Designing a nanobody against mycoredoxin

The target is a bacterial mycoredoxin, a small redox protein. The site considered here consists mostly of loops, with some helical surface, around a tryptophan that neighbors a pair of cysteines.

Target sequence: MIKMYTTSWCPDCVAAKTALKKKGLEFEEIDIEQTEGAAEYVMSVNGGRRSVPTLVYQGDAVSLSNFSRAKLDAYLEKHGLQGA

Starting nanobody (VHH) sequence: EVQLQASGGGLVQAGGSLRLSCAASGSLSHGYEMAWYRQSPGKERELVAKSSMYSTTYADSVKGRFTISNDAAKNTVDLQMNSLKPEDTAVYYCNAKYLALRGGGYDIEDVWGQGTQVTVSS

Co-folded model of the target and the binder:
Amino acid sequence: MIKMYTTSWCPDCVAAKTALKKKGLEFEEIDIEQTEGAAEYVMSVNGGRRSVPTLVYQGDAVSLSNFSRAKLDAYLEKHGLQGA
Amino acid sequence: EVQLQASGGGLVQAGGSLRLSCAASGSLSHGYEMAWYRQSPGKERELVAKSSMYSTTYADSVKGRFTISNDAAKNTVDLQMNSLKPEDTAVYYCNAKYLALRGGGYDIEDVWGQGTQVTVSS
Repeated sequence: MIKMYTTSWCPDCVAAKTALKKKGLEFEEIDIEQTEGAAEYVMSVNGGRRSVPTLVYQGDAVSLSNFSRAKLDAYLEKHGLQGA
Repeated sequence: EVQLQASGGGLVQAGGSLRLSCAASGSLSHGYEMAWYRQSPGKERELVAKSSMYSTTYADSVKGRFTISNDAAKNTVDLQMNSLKPEDTAVYYCNAKYLALRGGGYDIEDVWGQGTQVTVSS
């Protein structure tokens, strides 16, 4: 299912979670400060940055930092995850 | 880049109070978490309290005695320490994690202030 790598204090993470919940999409939240290896993984897929939120679905990782609904919608459409 | 300046440490009798203050230089407007940690000789640094706009967390050993307060307008985080015990003796460190824009997206910066000594005598 969708994985979302987050921190608890990140406003973009809160916005992304809220948007997924409003669309009725389930996701696994992984706090990079609480899960061993998670921050390193996020860095490996974001050019060395701990860029949050980062979504992963079927091996496709994307950062939604500087969040917008357009960024989320493009990712979801790419993977056929919404009825849009 | 954010820099942190900690102050307010000192010597106090058991049962007394101290207030630590941490001033941040720079902007924290894009999301941040402020924390106090402490380290006693021969032990690892441990979390005392942390605060963000979404939550506040205390170590069990200080819960009910210490209060963290965050003033974003003044860029400060204070730690009010009441009912101090000899086991609270440590060097206390202020920490900030904050979001900084780096090229294609935000990154997390993690910065530390210099320590301030708190000594609680019996």

Residues are numbered sequentially along each chain, not by an antibody scheme. All three of the binder's variable loops (CDR1, CDR2 and CDR3) meet target Trp9, and CDR3 also reaches target Arg49, Arg50, Ser51, Ser65 and Asn66. The structures are models, and every effect on binding is a computed estimate that has not been tested experimentally.

Each candidate is made from and compared with the working design, the best so far, which is initially the starting nanobody. All substitutions are in the binder.

Q: Binder Ile108 in CDR3 rests against target Trp9 and Arg50, with a backbone hydrogen bond to the latter. What does changing isoleucine 108 to tyrosine do?

A: It is predicted to diminish binding greatly and is dropped. The tyrosine still meets both residues, reaches target Thr7 and Ile32, and hydrogen bonds to target Glu33. The added contacts do not explain the loss, though a large polar ring may fit poorly here.

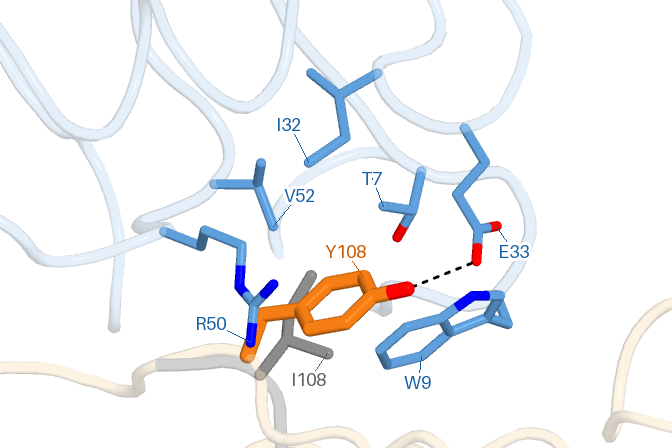
Isoleucine 108 to tyrosine, with the old side chain in gray, the new one in orange, and target residues including Trp9, Glu33 and Arg50 in blue. These views use one predicted model apiece and draw its polar contacts as dashes; the text follows the consensus of the predictions, so the two can differ.

Q: In CDR2, Tyr54 lies against target Trp9 and Val14. How does tyrosine 54 to phenylalanine fare?

A: The substitution is predicted to be neutral, so tyrosine stays. Phenylalanine touches the same residues plus target Cys10 and Pro11, suggesting that the ring matters more than its hydroxyl.

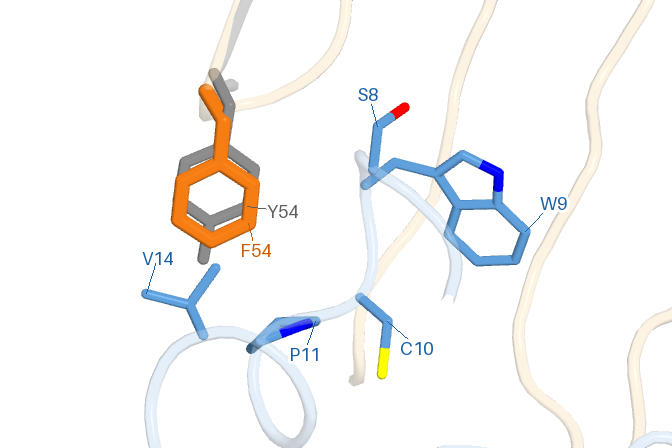
Tyrosine 54 to phenylalanine, beside target Trp9, Cys10, Pro11 and Val14.

Q: Tyr32 in CDR1 only grazes target Trp9. What follows from tyrosine 32 to leucine?

A: This is expected to hurt badly and is not kept. The candidate cannot be placed reliably on the target. So faint a contact does not account for that, but the ring may support the shape of CDR1.

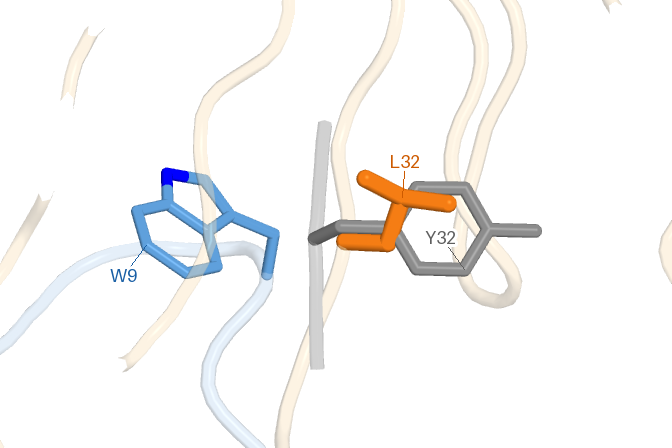
Tyrosine 32 to leucine, near target Trp9.

Q: Lys50 in CDR2 makes marginal contact with target Gln34. What is the effect of lysine 50 to arginine?

A: Predicted binding is essentially unchanged, and lysine remains. Arginine finds no consistent partner on the target, as might be expected at the edge of an interface.

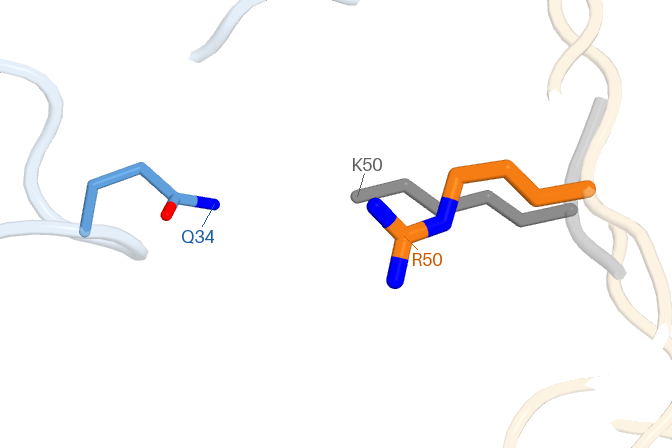
Lysine 50 to arginine, near target Gln34.

Q: Gly104 in CDR3 brushes target Arg49. What happens on changing glycine 104 to aspartate?

A: The change is predicted to boost binding and enters the working design. Asp104 makes a backbone hydrogen bond with target Asn66, and binder Arg102 gains one with target Arg49. Replacing flexible glycine may settle the loop in a shape that suits these bonds.

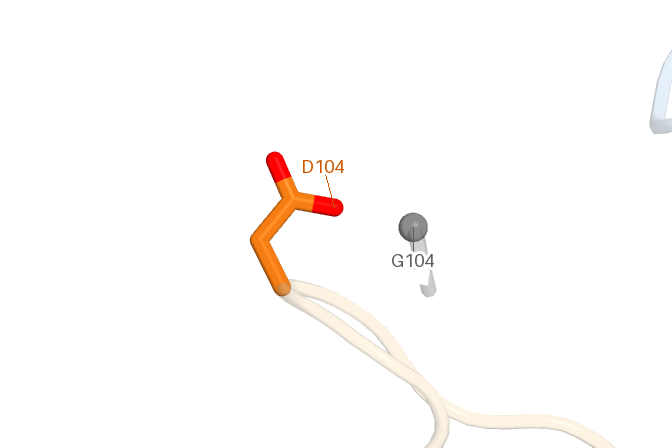
Glycine 104 to aspartate, with the previous binder overlaid on the new pose and no target residue near enough to draw.

Q: In CDR3, Leu101 has no lasting target contact, while Arg102 leans on target Arg49 and shares a backbone hydrogen bond with it. What comes of combining leucine 101 to aspartate with arginine 102 to leucine?

A: The pair is predicted to be deleterious and is set aside. Asp101 finds no stable partner, and Leu102 touches target Arg49 without the hydrogen bond, although binder Tyr106 gains packing against target Ser65. The lost bond or the more negative loop could be responsible, but the two substitutions cannot be separated.

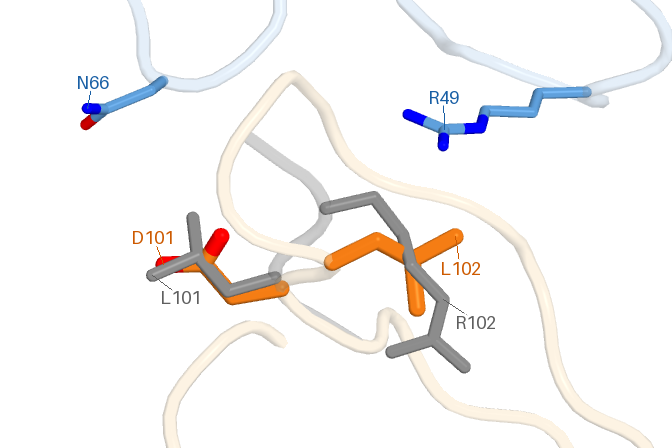
Leucine 101 to aspartate and arginine 102 to leucine, with target Arg49 and Asn66.

Q: Binder Glu33 in CDR1 contacts target Trp9 and sits near the target's own Glu33, a like charge. How does glutamate 33 to arginine turn out?

A: It is expected to make little difference and is not adopted. Arginine still lies against target Trp9, and binder His30 gains a hydrogen bond to target Asp12. The neighboring negative charges apparently cost little, or arginine brings an offsetting cost.

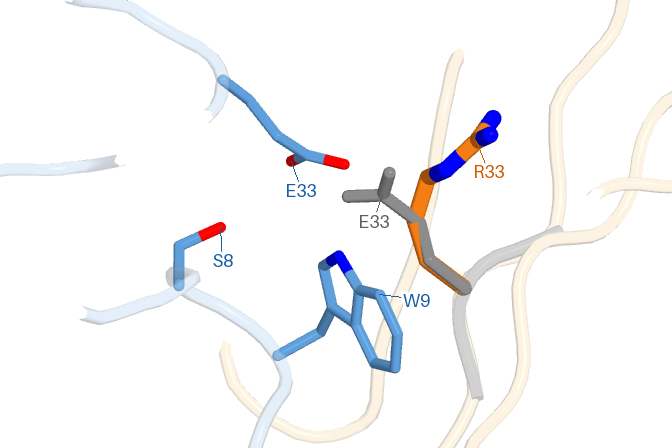
Binder glutamate 33 to arginine, beside target Ser8, Trp9 and Glu33.

Q: In CDR3, Asp107 touches target Arg49 and hydrogen bonds to the backbone of target Arg50, while Asp110 has no regular target partner. What results from aspartate 107 to tyrosine together with aspartate 110 to glutamate?

A: Together they are predicted to be beneficial, and both are carried forward. Tyr107 rests on target Arg49 and Ser51, and Glu110 just reaches target Arg50. Binder Ile108 now touches target Val52 and bonds backbone to backbone with target Arg50. Binder His30 gains a hydrogen bond to target Asp12, while binder Arg102 loses its bond to target Arg49. An aromatic ring suits the flat, charged end of arginine, which may contribute, but neither substitution is tested alone.

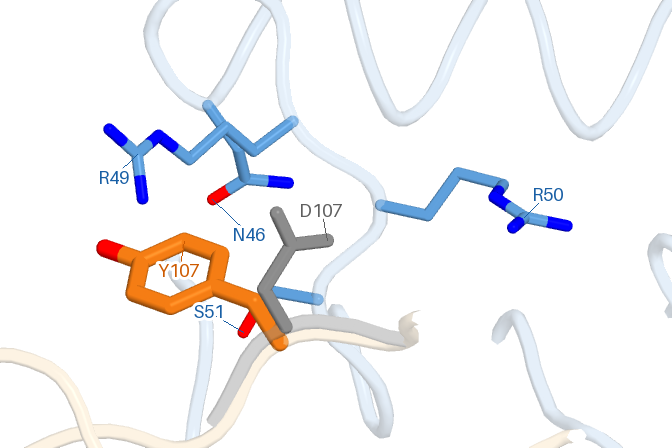
Aspartate 107 to tyrosine, with target Asn46, Arg49, Arg50 and Ser51.

Q: Tyr106 in CDR3 has backbone hydrogen bonds with target Ser51 and Ser65 and sits against target Asn66. What does tyrosine 106 to histidine do?

A: Histidine is expected to help and joins the working design. It keeps those contacts and adds hydrogen bonds to target Asp12 and the backbone of target Asn66, while binder His30 loses its bond to that aspartate. A compact ring whose nitrogens can donate or accept hydrogen bonds probably suits this polar patch.

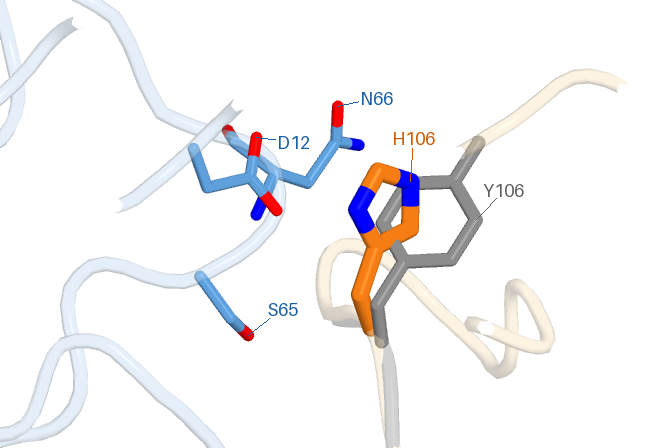
Tyrosine 106 to histidine, among target Asp12, Ser65 and Asn66.

Q: Binder Tyr32 still touches target Trp9 only lightly. What about tyrosine 32 to proline?

A: Proline is predicted to diminish binding, so the working design stands. It makes no sustained target contact, and losing the aromatic ring or constraining the backbone may distort CDR1.

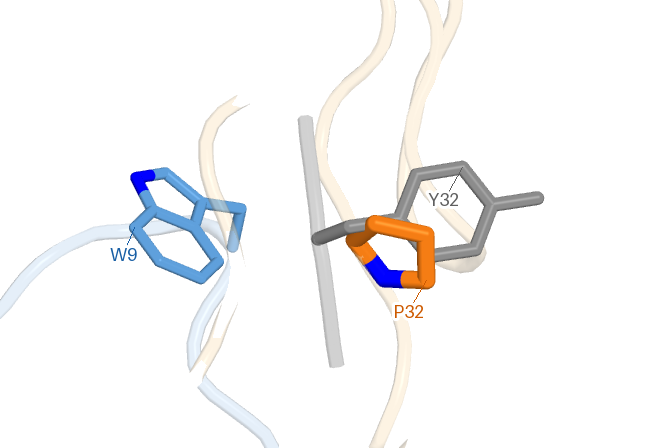
Tyrosine 32 to proline, near target Trp9.

Q: Binder Tyr54 now covers target Trp9, Pro11 and Val14. How does tyrosine 54 to asparagine compare?

A: This candidate is expected to hurt binding and is discarded. Asparagine only skims target Ser8, and binder Ser52 loses its packing against target Trp9. A short polar side chain seems unable to cover this hydrophobic patch.

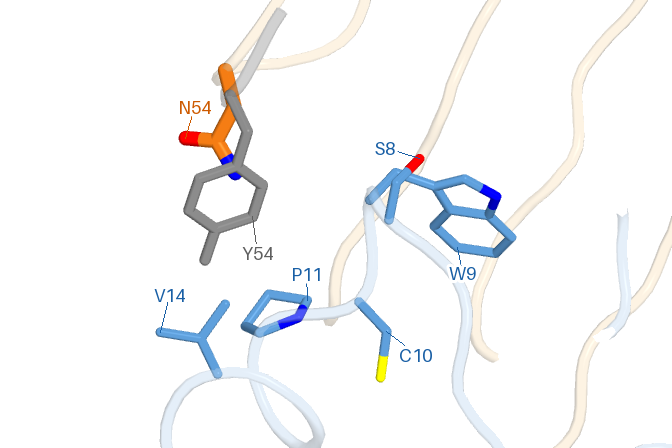
Tyrosine 54 to asparagine, with target Ser8, Trp9, Pro11 and Val14.

Q: Binder Tyr32 retains its glancing contact with target Trp9. What is the result of tyrosine 32 to phenylalanine?

A: The exchange is predicted to be neutral and is not retained. Phenylalanine grazes the tryptophan just as tyrosine does. Alongside the leucine and proline results, this suggests that CDR1 needs the aromatic ring but can spare the hydroxyl.

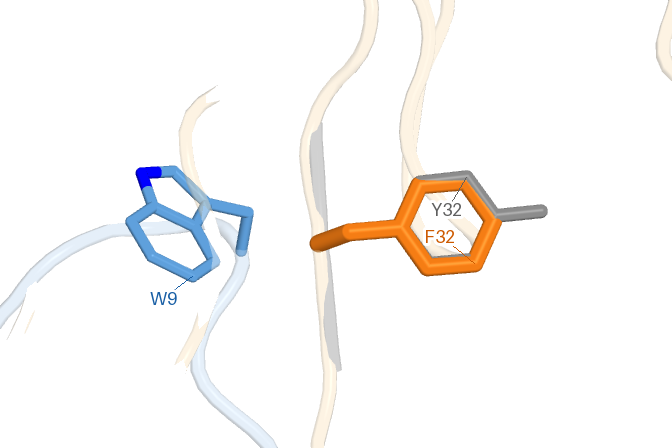
Tyrosine 32 to phenylalanine, near target Trp9.

Q: In CDR3, Lys97 lies along target Trp9 and forms a salt bridge with target Glu33, while Gly105 lightly meets target Ser65 and Asn66. What happens with lysine 97 to tyrosine plus glycine 105 to leucine?

A: Binding is predicted to stay about level, and neither is kept. Tyr97 contacts target Trp9 without the salt bridge, and Leu105 meets target Ser63. New salt bridges link binder Asp104 to target Lys71 and binder Glu109 to target Arg49, so gains and losses may cancel.

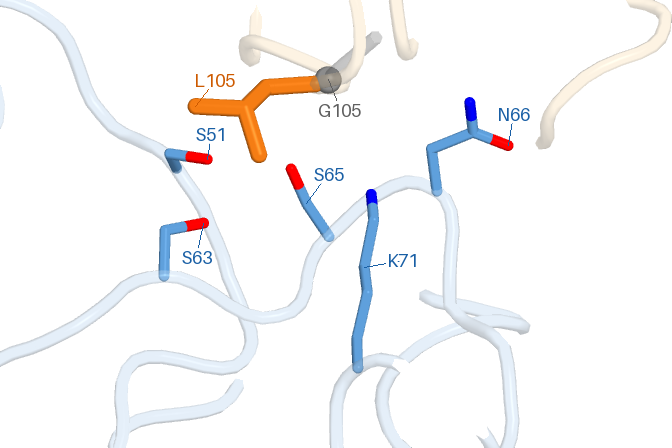
Glycine 105 to leucine, with target Ser63, Ser65, Asn66 and Lys71.

Q: Binder Ile108 nestles among target Trp9, Arg50 and Val52 and bonds to that arginine backbone to backbone, while binder Glu110 brushes the same arginine. What follows from isoleucine 108 to histidine with glutamate 110 to tyrosine?

A: The combination is predicted to be strongly deleterious and is dropped. Modeling yields no dependable bound arrangement. A polar ring may disrupt the packing at position 108, though the change at 110 could share the blame.

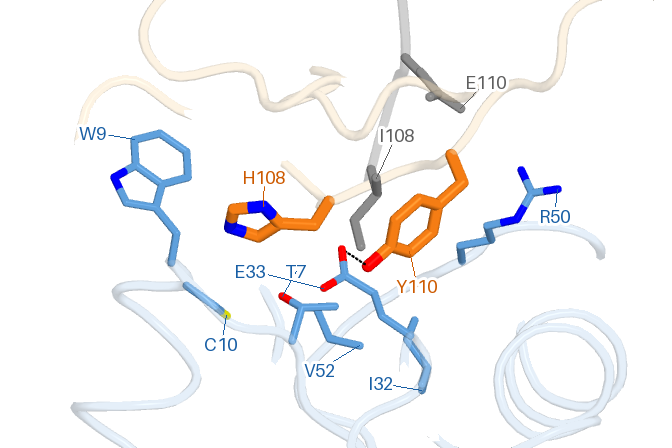
Isoleucine 108 to histidine and glutamate 110 to tyrosine, with target residues including Trp9, Arg50 and Val52.

Q: Gly31 in CDR1 skims target Trp9 and Pro11, and binder Tyr54 rests on both as well as target Val14. How do glycine 31 to valine and tyrosine 54 to histidine fare together?

A: They are expected to hurt severely, and both are left behind. The binder's position becomes uncertain, so no new contacts can be assigned. Valine may strain CDR1, histidine may be too polar for the hydrophobic patch, or both.

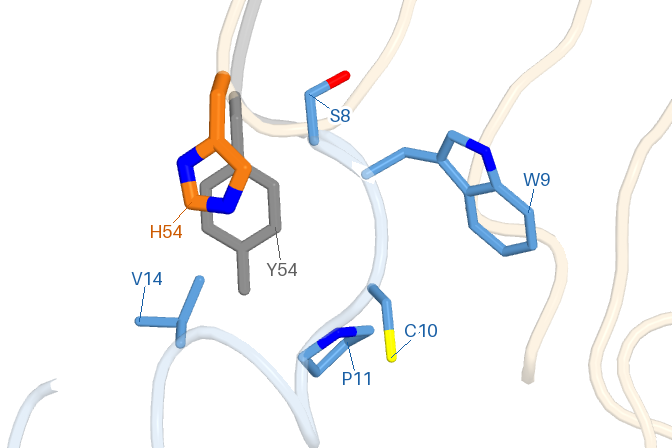
Tyrosine 54 to histidine, with the candidate overlaid on the earlier design's pose beside target Trp9, Pro11 and Val14.

Q: With CDR3 now altered around it, Ile108 contacts target Trp9, Arg50 and Val52. What does isoleucine 108 to tyrosine do in this setting?

A: Once again it is predicted to diminish binding sharply, and isoleucine stays. Tyrosine retains target Trp9 and Arg50, including the backbone bond, but loses target Val52. It reaches target Thr7 and hydrogen bonds to target Glu33, against which binder Lys97 now also packs. The repeated result suggests a poor fit that extra contacts cannot offset.

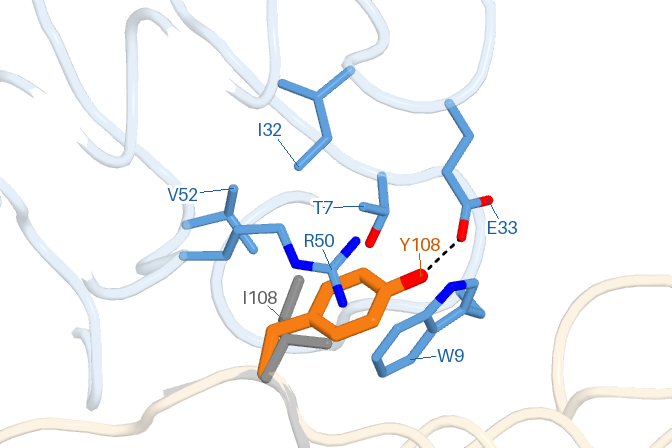
Isoleucine 108 to tyrosine, among target Thr7, Trp9, Glu33, Arg50 and Val52.

Q: Binder Asp104 now makes backbone hydrogen bonds with target Asn66 and Lys71. What is the effect of aspartate 104 to threonine?

A: Threonine is predicted to be neutral, so aspartate remains. The bonds persist, although binder Leu99 loses contact with target Cys10. The earlier gain at this position therefore probably owes more to backbone shape than to negative charge.

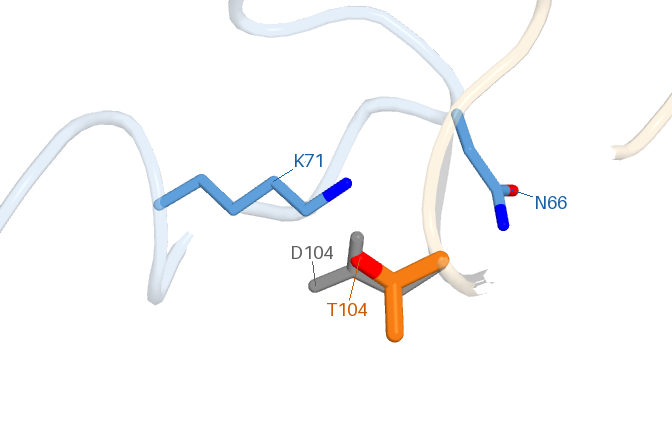
Aspartate 104 to threonine, with target Asn66 and Lys71.

The best design overall carries glycine 104 to aspartate, tyrosine 106 to histidine, aspartate 107 to tyrosine and aspartate 110 to glutamate, all in CDR3. It is predicted to bind far better than the starting nanobody, and its interface is modeled with confidence.

Final sequence: EVQLQASGGGLVQAGGSLRLSCAASGSLSHGYEMAWYRQSPGKERELVAKSSMYSTTYADSVKGRFTISNDAAKNTVDLQMNSLKPEDTAVYYCNAKYLALRGDGHYIEEVWGQGTQVTVSS

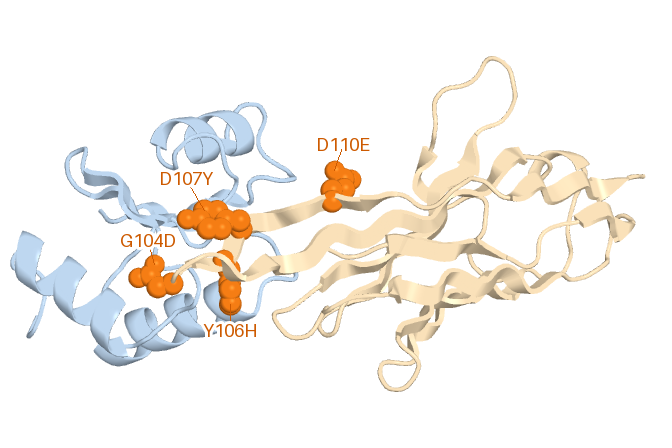
The whole final complex, with the target in pale blue, the binder in pale orange and the side chains that differ from the start as orange spheres.

The predictions favor a binder that surrounds target Trp9, here using binder Glu33, Ser52, Tyr54, Lys97, Leu99 and Ile108. Binder position 54 does best with tyrosine or phenylalanine over target Trp9, Pro11 and Val14. Position 108 favors the branched, nonpolar isoleucine against target Trp9, Arg50 and Val52. Binder position 32 also prefers tyrosine or phenylalanine, despite hardly meeting the target.

On the polar side of the site, the predictions favor histidine at binder position 106, hydrogen bonding to target Asp12 and Asn66, and aspartate or threonine in place of glycine at 104. They also favor binder Tyr107 against target Arg49 and Ser51, at least when paired with Glu110.

The changes to avoid are tyrosine at binder position 108, asparagine at 54, and leucine or proline at 32. Histidine at 54 or 108 and the substitutions at 101 and 102 are also suspect, though tested only in pairs. Reversing the charge at binder position 33 brings no clear predicted gain, and the fit of a side chain appears to matter more than how many target residues it reaches.